# A nanobody interface with a coffee phosphatase regulatory subunit

## The starting design

The target is serine/threonine-protein phosphatase 4 regulatory subunit 2-like isoform X2 from Coffea arabica, possibly a single domain of it. The binder is a 124-residue nanobody.

Target sequence: MAEATAEASETSQNSNLAVDQNHDTSVSHLPNHGIKPQHEFSEEQVRHILEVIAATGKFWHEWDKLKGMLSFYLKQVLSQYPEAKLSSEQQISSMGETFLELVKRLDDALQSFVEGPPFTLQRVCEILLAARTIYPNLSKLALALEKISVLEHLTRD

Starting nanobody: EVQLVESGGGLVQPGGSLRLSCAASGRISSPAAMGWYRQAPGKGRELVAGILVSSGDTGYADSVKGRFTISRDNAKNTLYLQMNSLRPEDTAVYYCAFLIYEDDSGRITLKEYWGQGTLVTVSS

Predicted structure:
Amino acid sequence: MAEATAEASETSQNSNLAVDQNHDTSVSHLPNHGIKPQHEFSEEQVRHILEVIAATGKFWHEWDKLKGMLSFYLKQVLSQYPEAKLSSEQQISSMGETFLELVKRLDDALQSFVEGPPFTLQRVCEILLAARTIYPNLSKLALALEKISVLEHLTRD
Amino acid sequence: EVQLVESGGGLVQPGGSLRLSCAASGRISSPAAMGWYRQAPGKGRELVAGILVSSGDTGYADSVKGRFTISRDNAKNTLYLQMNSLRPEDTAVYYCAFLIYEDDSGRITLKEYWGQGTLVTVSS
């Protein structure tokens, strides 16, 4: 007697930002269709890069690329939590928002660093790598990450 | 090599208290995080409480918030869990875990270490 209905009927485009970019990605109106997206990161490769940053504070990648790796890893970590598998109604009851809304909110905060990484980059990496040891639910993890973002804005110099 | 040994478990009446200890031995180069987990019969292992070493930030499962307190020795060798107002639902094997940055032949990795567990039984 289950009624956890899928979101398939949602065909929605939650893609305020991605809508126009997806046009080009599908190459539907570009004559040179064959342009392939860049290969996605391996979770293991990204984890290793984050481990070095968390332990040493040092990084070697350009910020745009590192930001993409962080966005990927953030989503992987968030999806490991049981709340990610709940229905939207259960998510709202438990967290006050859906999983997708939480992911977008956190990723948007990351994307807001356009000119370079936050000075709290090392701390962000520490949290992501140890999340499942410190934060028992998504709300707690999200709060920890947001507190770092607020501190960055208040103490920027 | 790091070894973790839990102690302090036992049988206690509802409403009672216990203090768990997790003693770490061996070379601990750069601890990143520490936590207590529990596994009740027929259930999966769940995080009870954790500490991020760099900031001291702590997290607690909702079911234990206000009753349990995680702490550690300033020397960073021992992790504690003070458990107050114990309930039968807290009956479980409790495990400690340390996450430690280690240099493995020039490669930094975050290693996960677990203790053997200590049984806590809350029963009248």

Numbering is sequential along each chain and follows no antibody scheme. All structures and binding outcomes here are predicted by computation, and none has been measured.

The nanobody sits across two mainly helical stretches of the target. In CDR3, Y101 and I108 cover target A55, with Y101 also reaching target A54. Binder R107 lies against target H48, while binder L110 touches target E51 and L129 and hydrogen-bonds to E51 through its backbone.

Target T133 and I134 are surrounded by binder A33, L47, L52 and L99, and framework Y37 hydrogen-bonds to T133 and the target R132 backbone. In CDR2, S54 and D57 hydrogen-bond to target E126 and Y135, respectively. Target K140 forms a salt bridge with binder D62 but also lies near the like-charged binder K65.

Each variant carries two nanobody substitutions and is compared with the working design, the best one up to that point.

## The surface around target E126 to Y135

The first variant combines S54N and L99F. Binder S54 hydrogen-bonds to target E126, and L99 rests on target A130 and T133. The pair is expected to reduce affinity sharply. No reliable binding arrangement emerges. Both replacements are larger, so crowding at either site is plausible, and the starting design is retained.

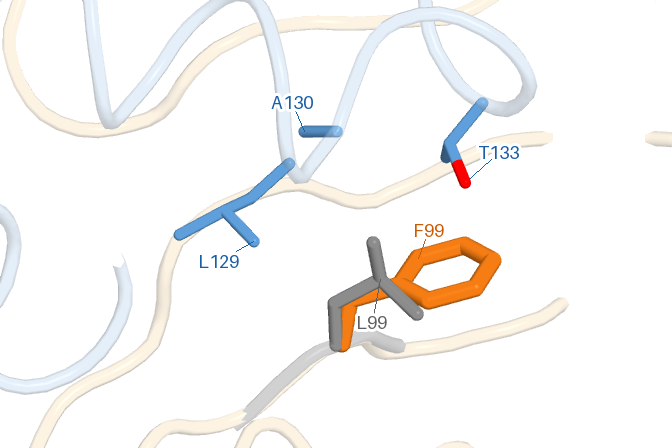
L99F is shown near target L129, A130 and T133 with the variant laid onto the earlier pose, the old side chain gray, the new one orange and target residues blue. In every panel, a dashed line is a polar contact in that particular model; the description keeps to bonds found in a majority of the models.

G50S and D57E both fall in CDR2, where G50 grazes target T133 and I134, and D57 lies against target Y135 and hydrogen-bonds to it. A large reduction in affinity is predicted. The complex is too uncertain to assign contacts. Serine may not fit the space glycine leaves, or the longer glutamate may overshoot the hydrogen bond.

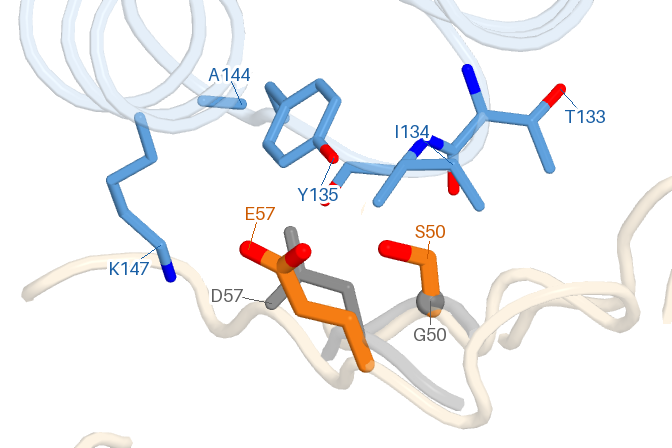
D57E and G50S are shown near target T133, I134 and Y135, with the variant laid onto the earlier pose.

## CDR3 and the neighboring CDR1

S105Y and K111Y replace two CDR3 residues that have no consistent contact with the target. Together they are expected to enhance affinity greatly, and this variant becomes the working design. Neither tyrosine makes a steady contact either, although binder Y101 now reaches target E51. The contacts do little to explain so large a gain. An effect on loop shape is possible, but neither substitution can be credited alone.

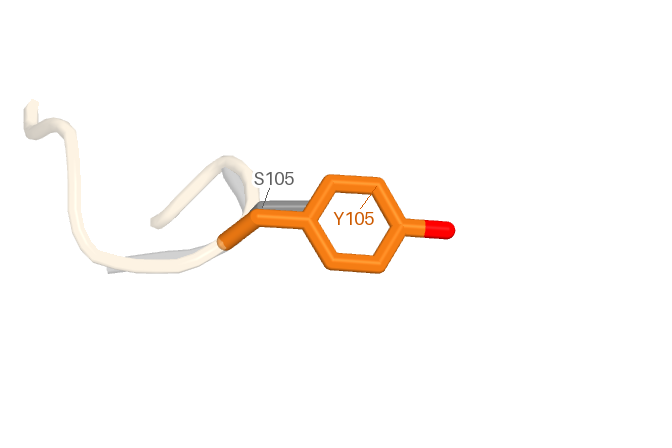
S105Y is shown with no target residue close enough to draw.

A32L changes a CDR1 residue with no steady target contact, while L99N replaces the leucine resting on target A130 and T133. The pair is expected to enhance affinity and is carried forward. In a shifted pose, binder L32 lies against target E126 and A130, and binder N99 both touches and hydrogen-bonds to target T133. Leucine may take over the nonpolar cover of A130 while asparagine supplies a polar partner for the threonine. The gain comes despite the loss of binder Y37's hydrogen bond to target T133, binder Y101's contact with target E51 and binder D57's close fit against target Y135.

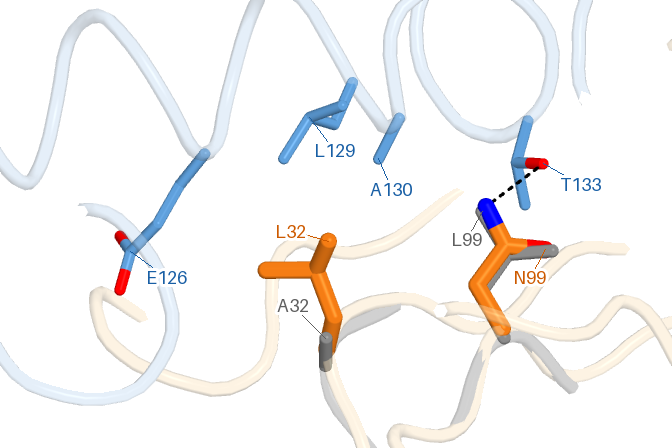
L99N and A32L are shown with target E126, L129, A130 and T133, with the old binder laid onto the new pose.

N99S and R107K alter two hydrogen-bonding CDR3 residues, partnered with target T133 and H48, respectively. Predicted affinity falls steeply. The nanobody moves, leaving S99 only brushing target H48 and I49, while K107 forms a salt bridge with target E40. Binder L52, A61 and I108 lose their respective contacts with target I134, P136 and A55. The new salt bridge apparently cannot compensate for a displaced interface.

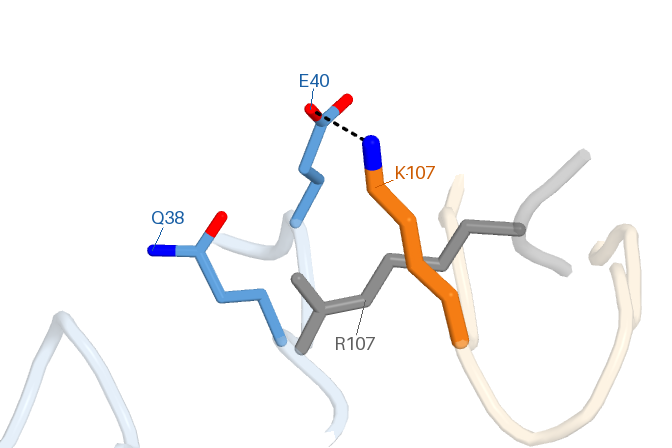
R107K is shown with target Q38 and E40, with the old binder laid onto the new pose.

## CDR2 and the contacts near target T133

M34N replaces a CDR1 residue at the fringe of target T133, and S54R replaces the serine bonded to target E126. This variant is expected to reduce affinity substantially. The pose shifts: N34 skims target T133 and I134, and R54 gains a salt bridge with target E126 and a hydrogen bond to target Q122. Binder L52 also reaches target E126, but binder A33 leaves target T133 and binder D57 loses its bond to target Y135. Accommodating arginine may disturb these contacts. Position 34 usually faces the nanobody core, so asparagine there could also be costly.

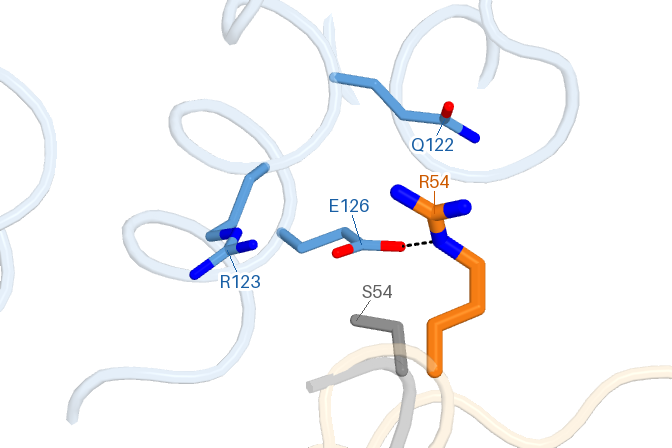
S54R is shown with target Q122, R123 and E126.

G50N and E112S change residues with only glancing contacts, G50 with target T133 and I134, and E112 with target T133. The expected result is much lower affinity. The nanobody finds no dependable placement. As with serine, a side chain at position 50 may obstruct close approach, though the lost glutamate could contribute.

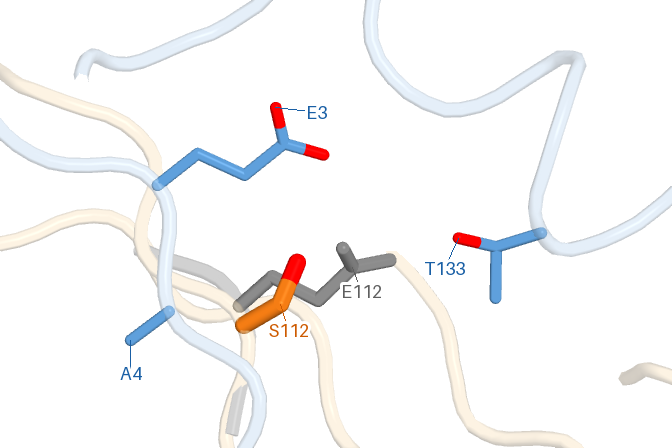
E112S is shown with target E3, A4 and T133, with the variant laid onto the earlier pose.

## The contacts at target H48 to A55 and I134

In the I108L and L110S variant, the original isoleucine covers target A55, and the original leucine lies along target E51 and bonds to it through the backbone. Affinity is expected to drop markedly. No well-defined complex is obtained. Serine retains the backbone groups but removes nonpolar bulk, while leucine at 108 changes the branching, and either could loosen the fit of CDR3.

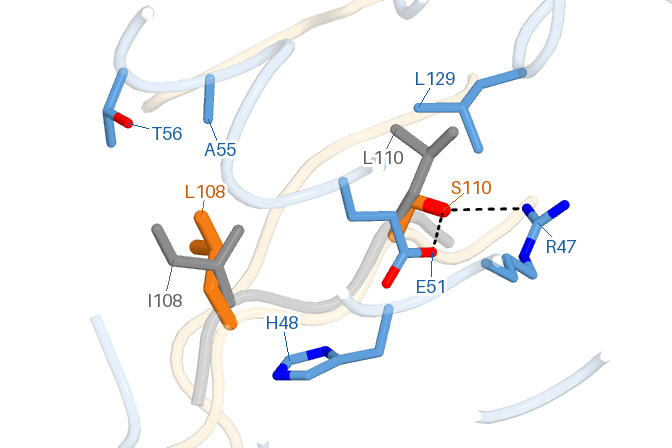
L110S and I108L are shown with target R47, H48, E51, A55, T56 and L129.

L52I and R107Y act at separate sites: L52 contacts target I134, and R107 lies against target H48 and hydrogen-bonds to it. The combination is predicted to weaken binding severely. Its position on the target is unresolved. Isoleucine preserves hydrophobicity but branches closer to the backbone, and tyrosine may be unable to reproduce arginine's flexible reach.

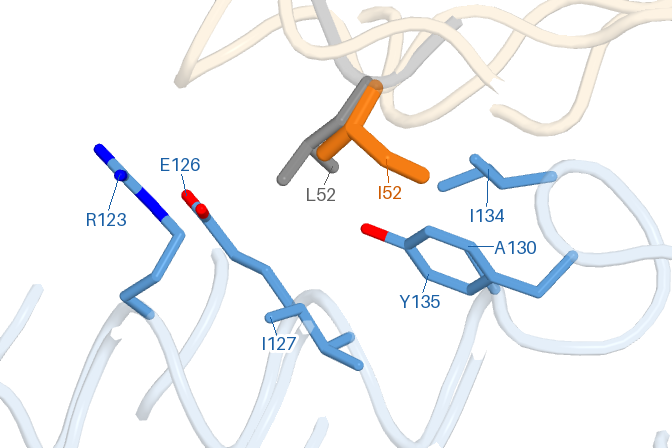
L52I is shown near target E126, I127, A130 and I134, with the variant laid onto the earlier pose.

G50Y and I51R place large side chains at adjacent CDR2 positions. G50 lightly contacts target T133 and I134, and I51 just reaches target I134. A large loss of affinity is expected. The modelled placement is unreliable. Tyrosine probably crowds the target, and arginine puts a charge at a position that usually helps stabilize the nanobody fold.

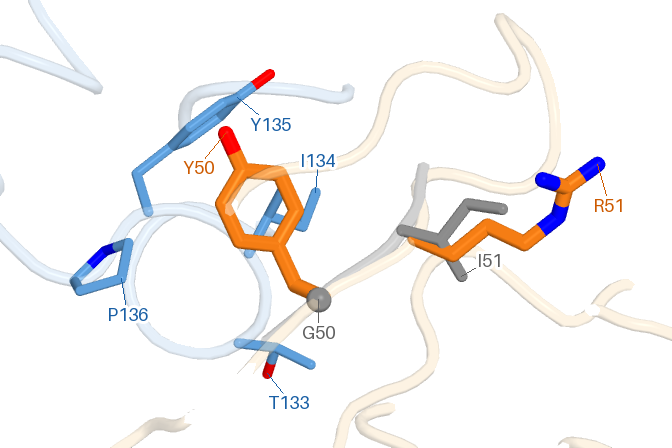
G50Y and I51R are shown with target T133, I134, Y135 and P136, with the variant laid onto the earlier pose.

Y101R replaces the ring covering target A54 and A55, and Y113F changes a residue without steady target contact. This pair is expected to reduce affinity considerably. In the altered pose, R101 keeps only the contact with target A55, and F113 remains unengaged. A flexible, charged side chain may cover the two alanines less well than tyrosine does.

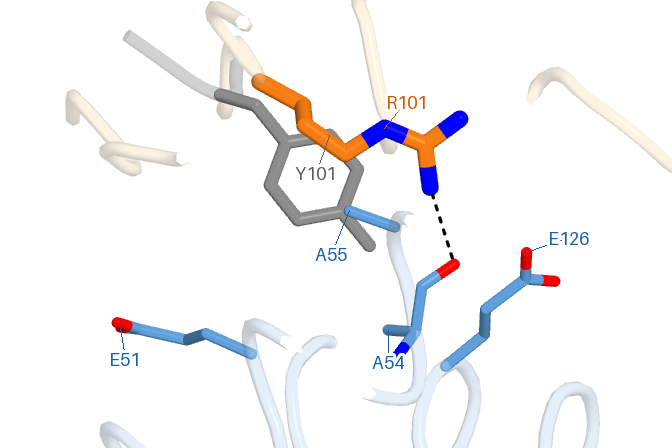
Y101R is shown with target E51, A54, A55 and E126.

## The CDR2 edge beside target R123 and E126

S55K and Y113T replace a serine that just reaches target R123 and a tyrosine with no consistent target contact. Predicted affinity is reduced. Binder K55 now lies against target R123, bringing two positive charges together, while T113 makes no steady contact. The pose shifts, removing binder D57's bond to target Y135, binder A61's contact with target P136 and binder N99's close fit against target T133. Repulsion is a likely contributor, although Y113T is not tested alone.

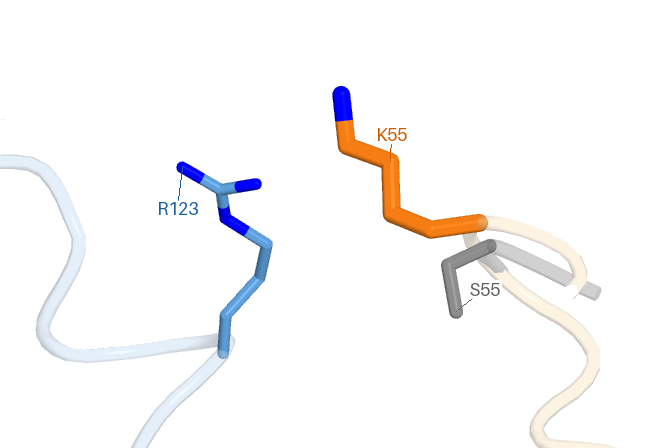
S55K is shown with target R123.

L52H and S54L change the CDR2 residues that contact target I134 and hydrogen-bond to target E126, respectively. They are expected to reduce affinity sharply. No trustworthy complex results. Both plausibly mismatch their partners, with polar histidine facing an isoleucine and leucine offering no side-chain hydrogen bond to a glutamate.

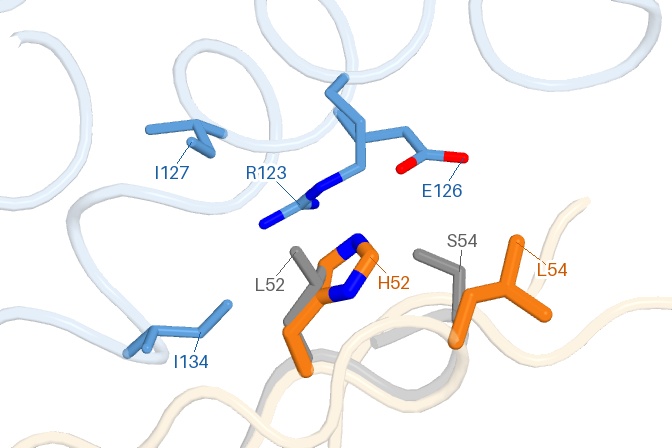
L52H and S54L are shown with target R123, E126, I127 and I134.

## Paired sites across the interface

L32A and R107G trim the leucine lying on target E126 and A130 and the arginine bonded to target H48. Much weaker binding is predicted. The nanobody has no clear docking position, plausibly because two separate patches lose side-chain cover at once. The result does not isolate the value of L32.

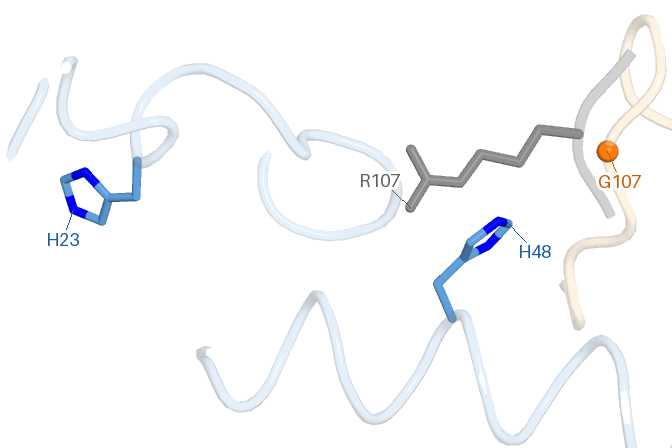
R107G is shown with target H23 and H48.

G50D adds a carboxylate where glycine skims target T133 and I134, and L110S shortens the leucine alongside target E51. Expected affinity falls far below that of the working design. Contacts cannot be assigned with confidence. Burying a charge at position 50 and removing nonpolar surface at 110 are both possible causes.

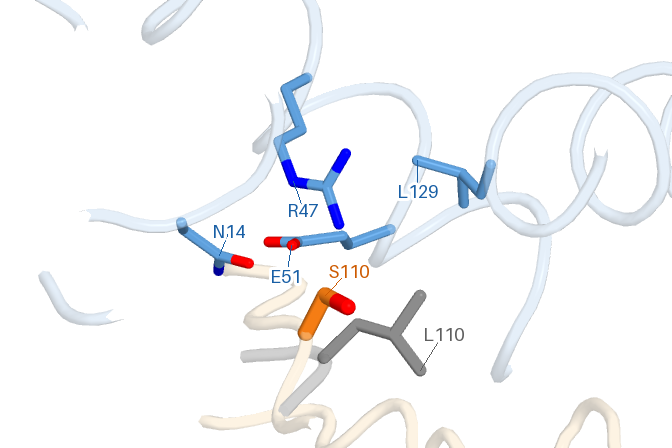
L110S is shown with target N14, R47, E51 and L129, with the variant laid onto the earlier pose.

Another variant pairs G50D, again beside target T133 and I134, with Y101F, which removes the hydroxyl from the ring over target A54 and A55. It is expected to reduce affinity greatly. The binding mode is again uncertain. Since every variant with a side chain at 50 fares poorly, aspartate is the stronger suspect, and phenylalanine cannot be judged separately.

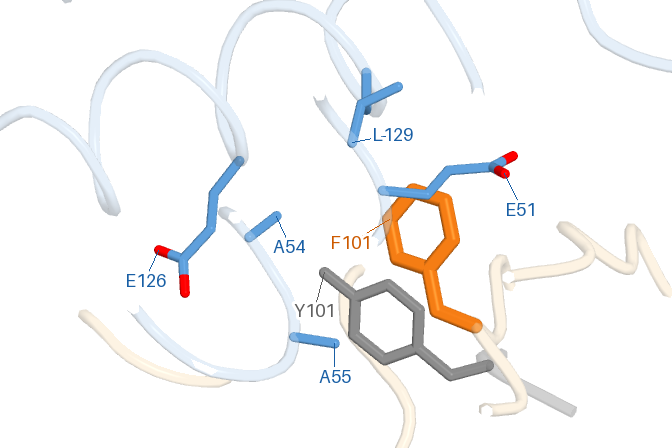
Y101F is shown near target E51, A54, A55 and L129, with the variant laid onto the earlier pose.

L52H and L110N make polar the leucines that contact target I134 and E51, respectively. The prediction is a steep reduction in affinity. No convincing arrangement is found. Both replacements are roughly the size of leucine, which suggests that shape or nonpolar character matters at one or both sites.

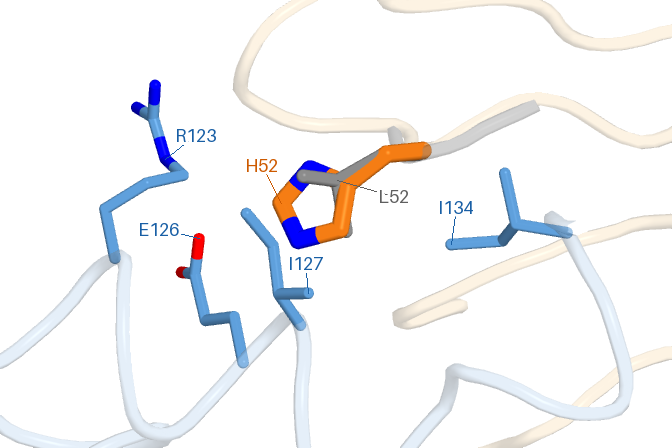
L52H is shown with target R123, E126, I127 and I134, with the variant laid onto the earlier pose.

## The resulting design

The best design carries A32L, L99N, S105Y and K111Y. Its interface is modelled with confidence, and it is expected to bind far more strongly than the starting nanobody.

Final sequence: EVQLVESGGGLVQPGGSLRLSCAASGRISSPLAMGWYRQAPGKGRELVAGILVSSGDTGYADSVKGRFTISRDNAKNTLYLQMNSLRPEDTAVYYCAFNIYEDDYGRITLYEYWGQGTLVTVSS

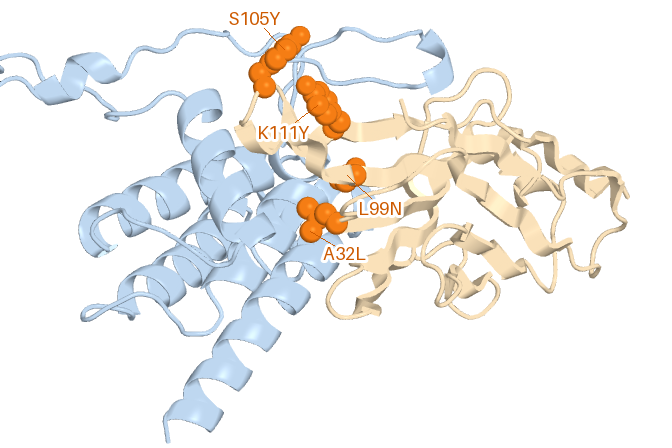
The whole final complex is shown with the target pale blue, the binder pale orange and the side chains that differ from the start as orange spheres.

## What the predictions favor

Because substitutions come in pairs, preferences at single positions are inferences. Around target T133 and I134, the predictions favor a close, mostly nonpolar surface formed by binder A33, L47 and L52, with glycine at 50 leaving room. Leucine at binder 32, covering target E126 and A130, is favored together with asparagine at 99, which hydrogen-bonds to target T133. Binder Y37, S54 and D57 add hydrogen bonds to the target R132 backbone, E126 and Y135, respectively.

On target H48 to A55, the favored CDR3 keeps R107 at H48, L110 along E51, and the ring of Y101 and branched chain of I108 over the alanine patch. Tyrosines at binder 105 and 111 are favored as a pair, despite making no steady target contact.

The predictions disfavor any tested side chain at binder 50, larger residues at 54, polar replacements for L52 or L110, and positive charge facing target R123. Even conservative exchanges such as L52I, I108L and R107K appear only in variants with much lower predicted affinity, and a new salt bridge brings no net benefit here when established contacts are lost with it.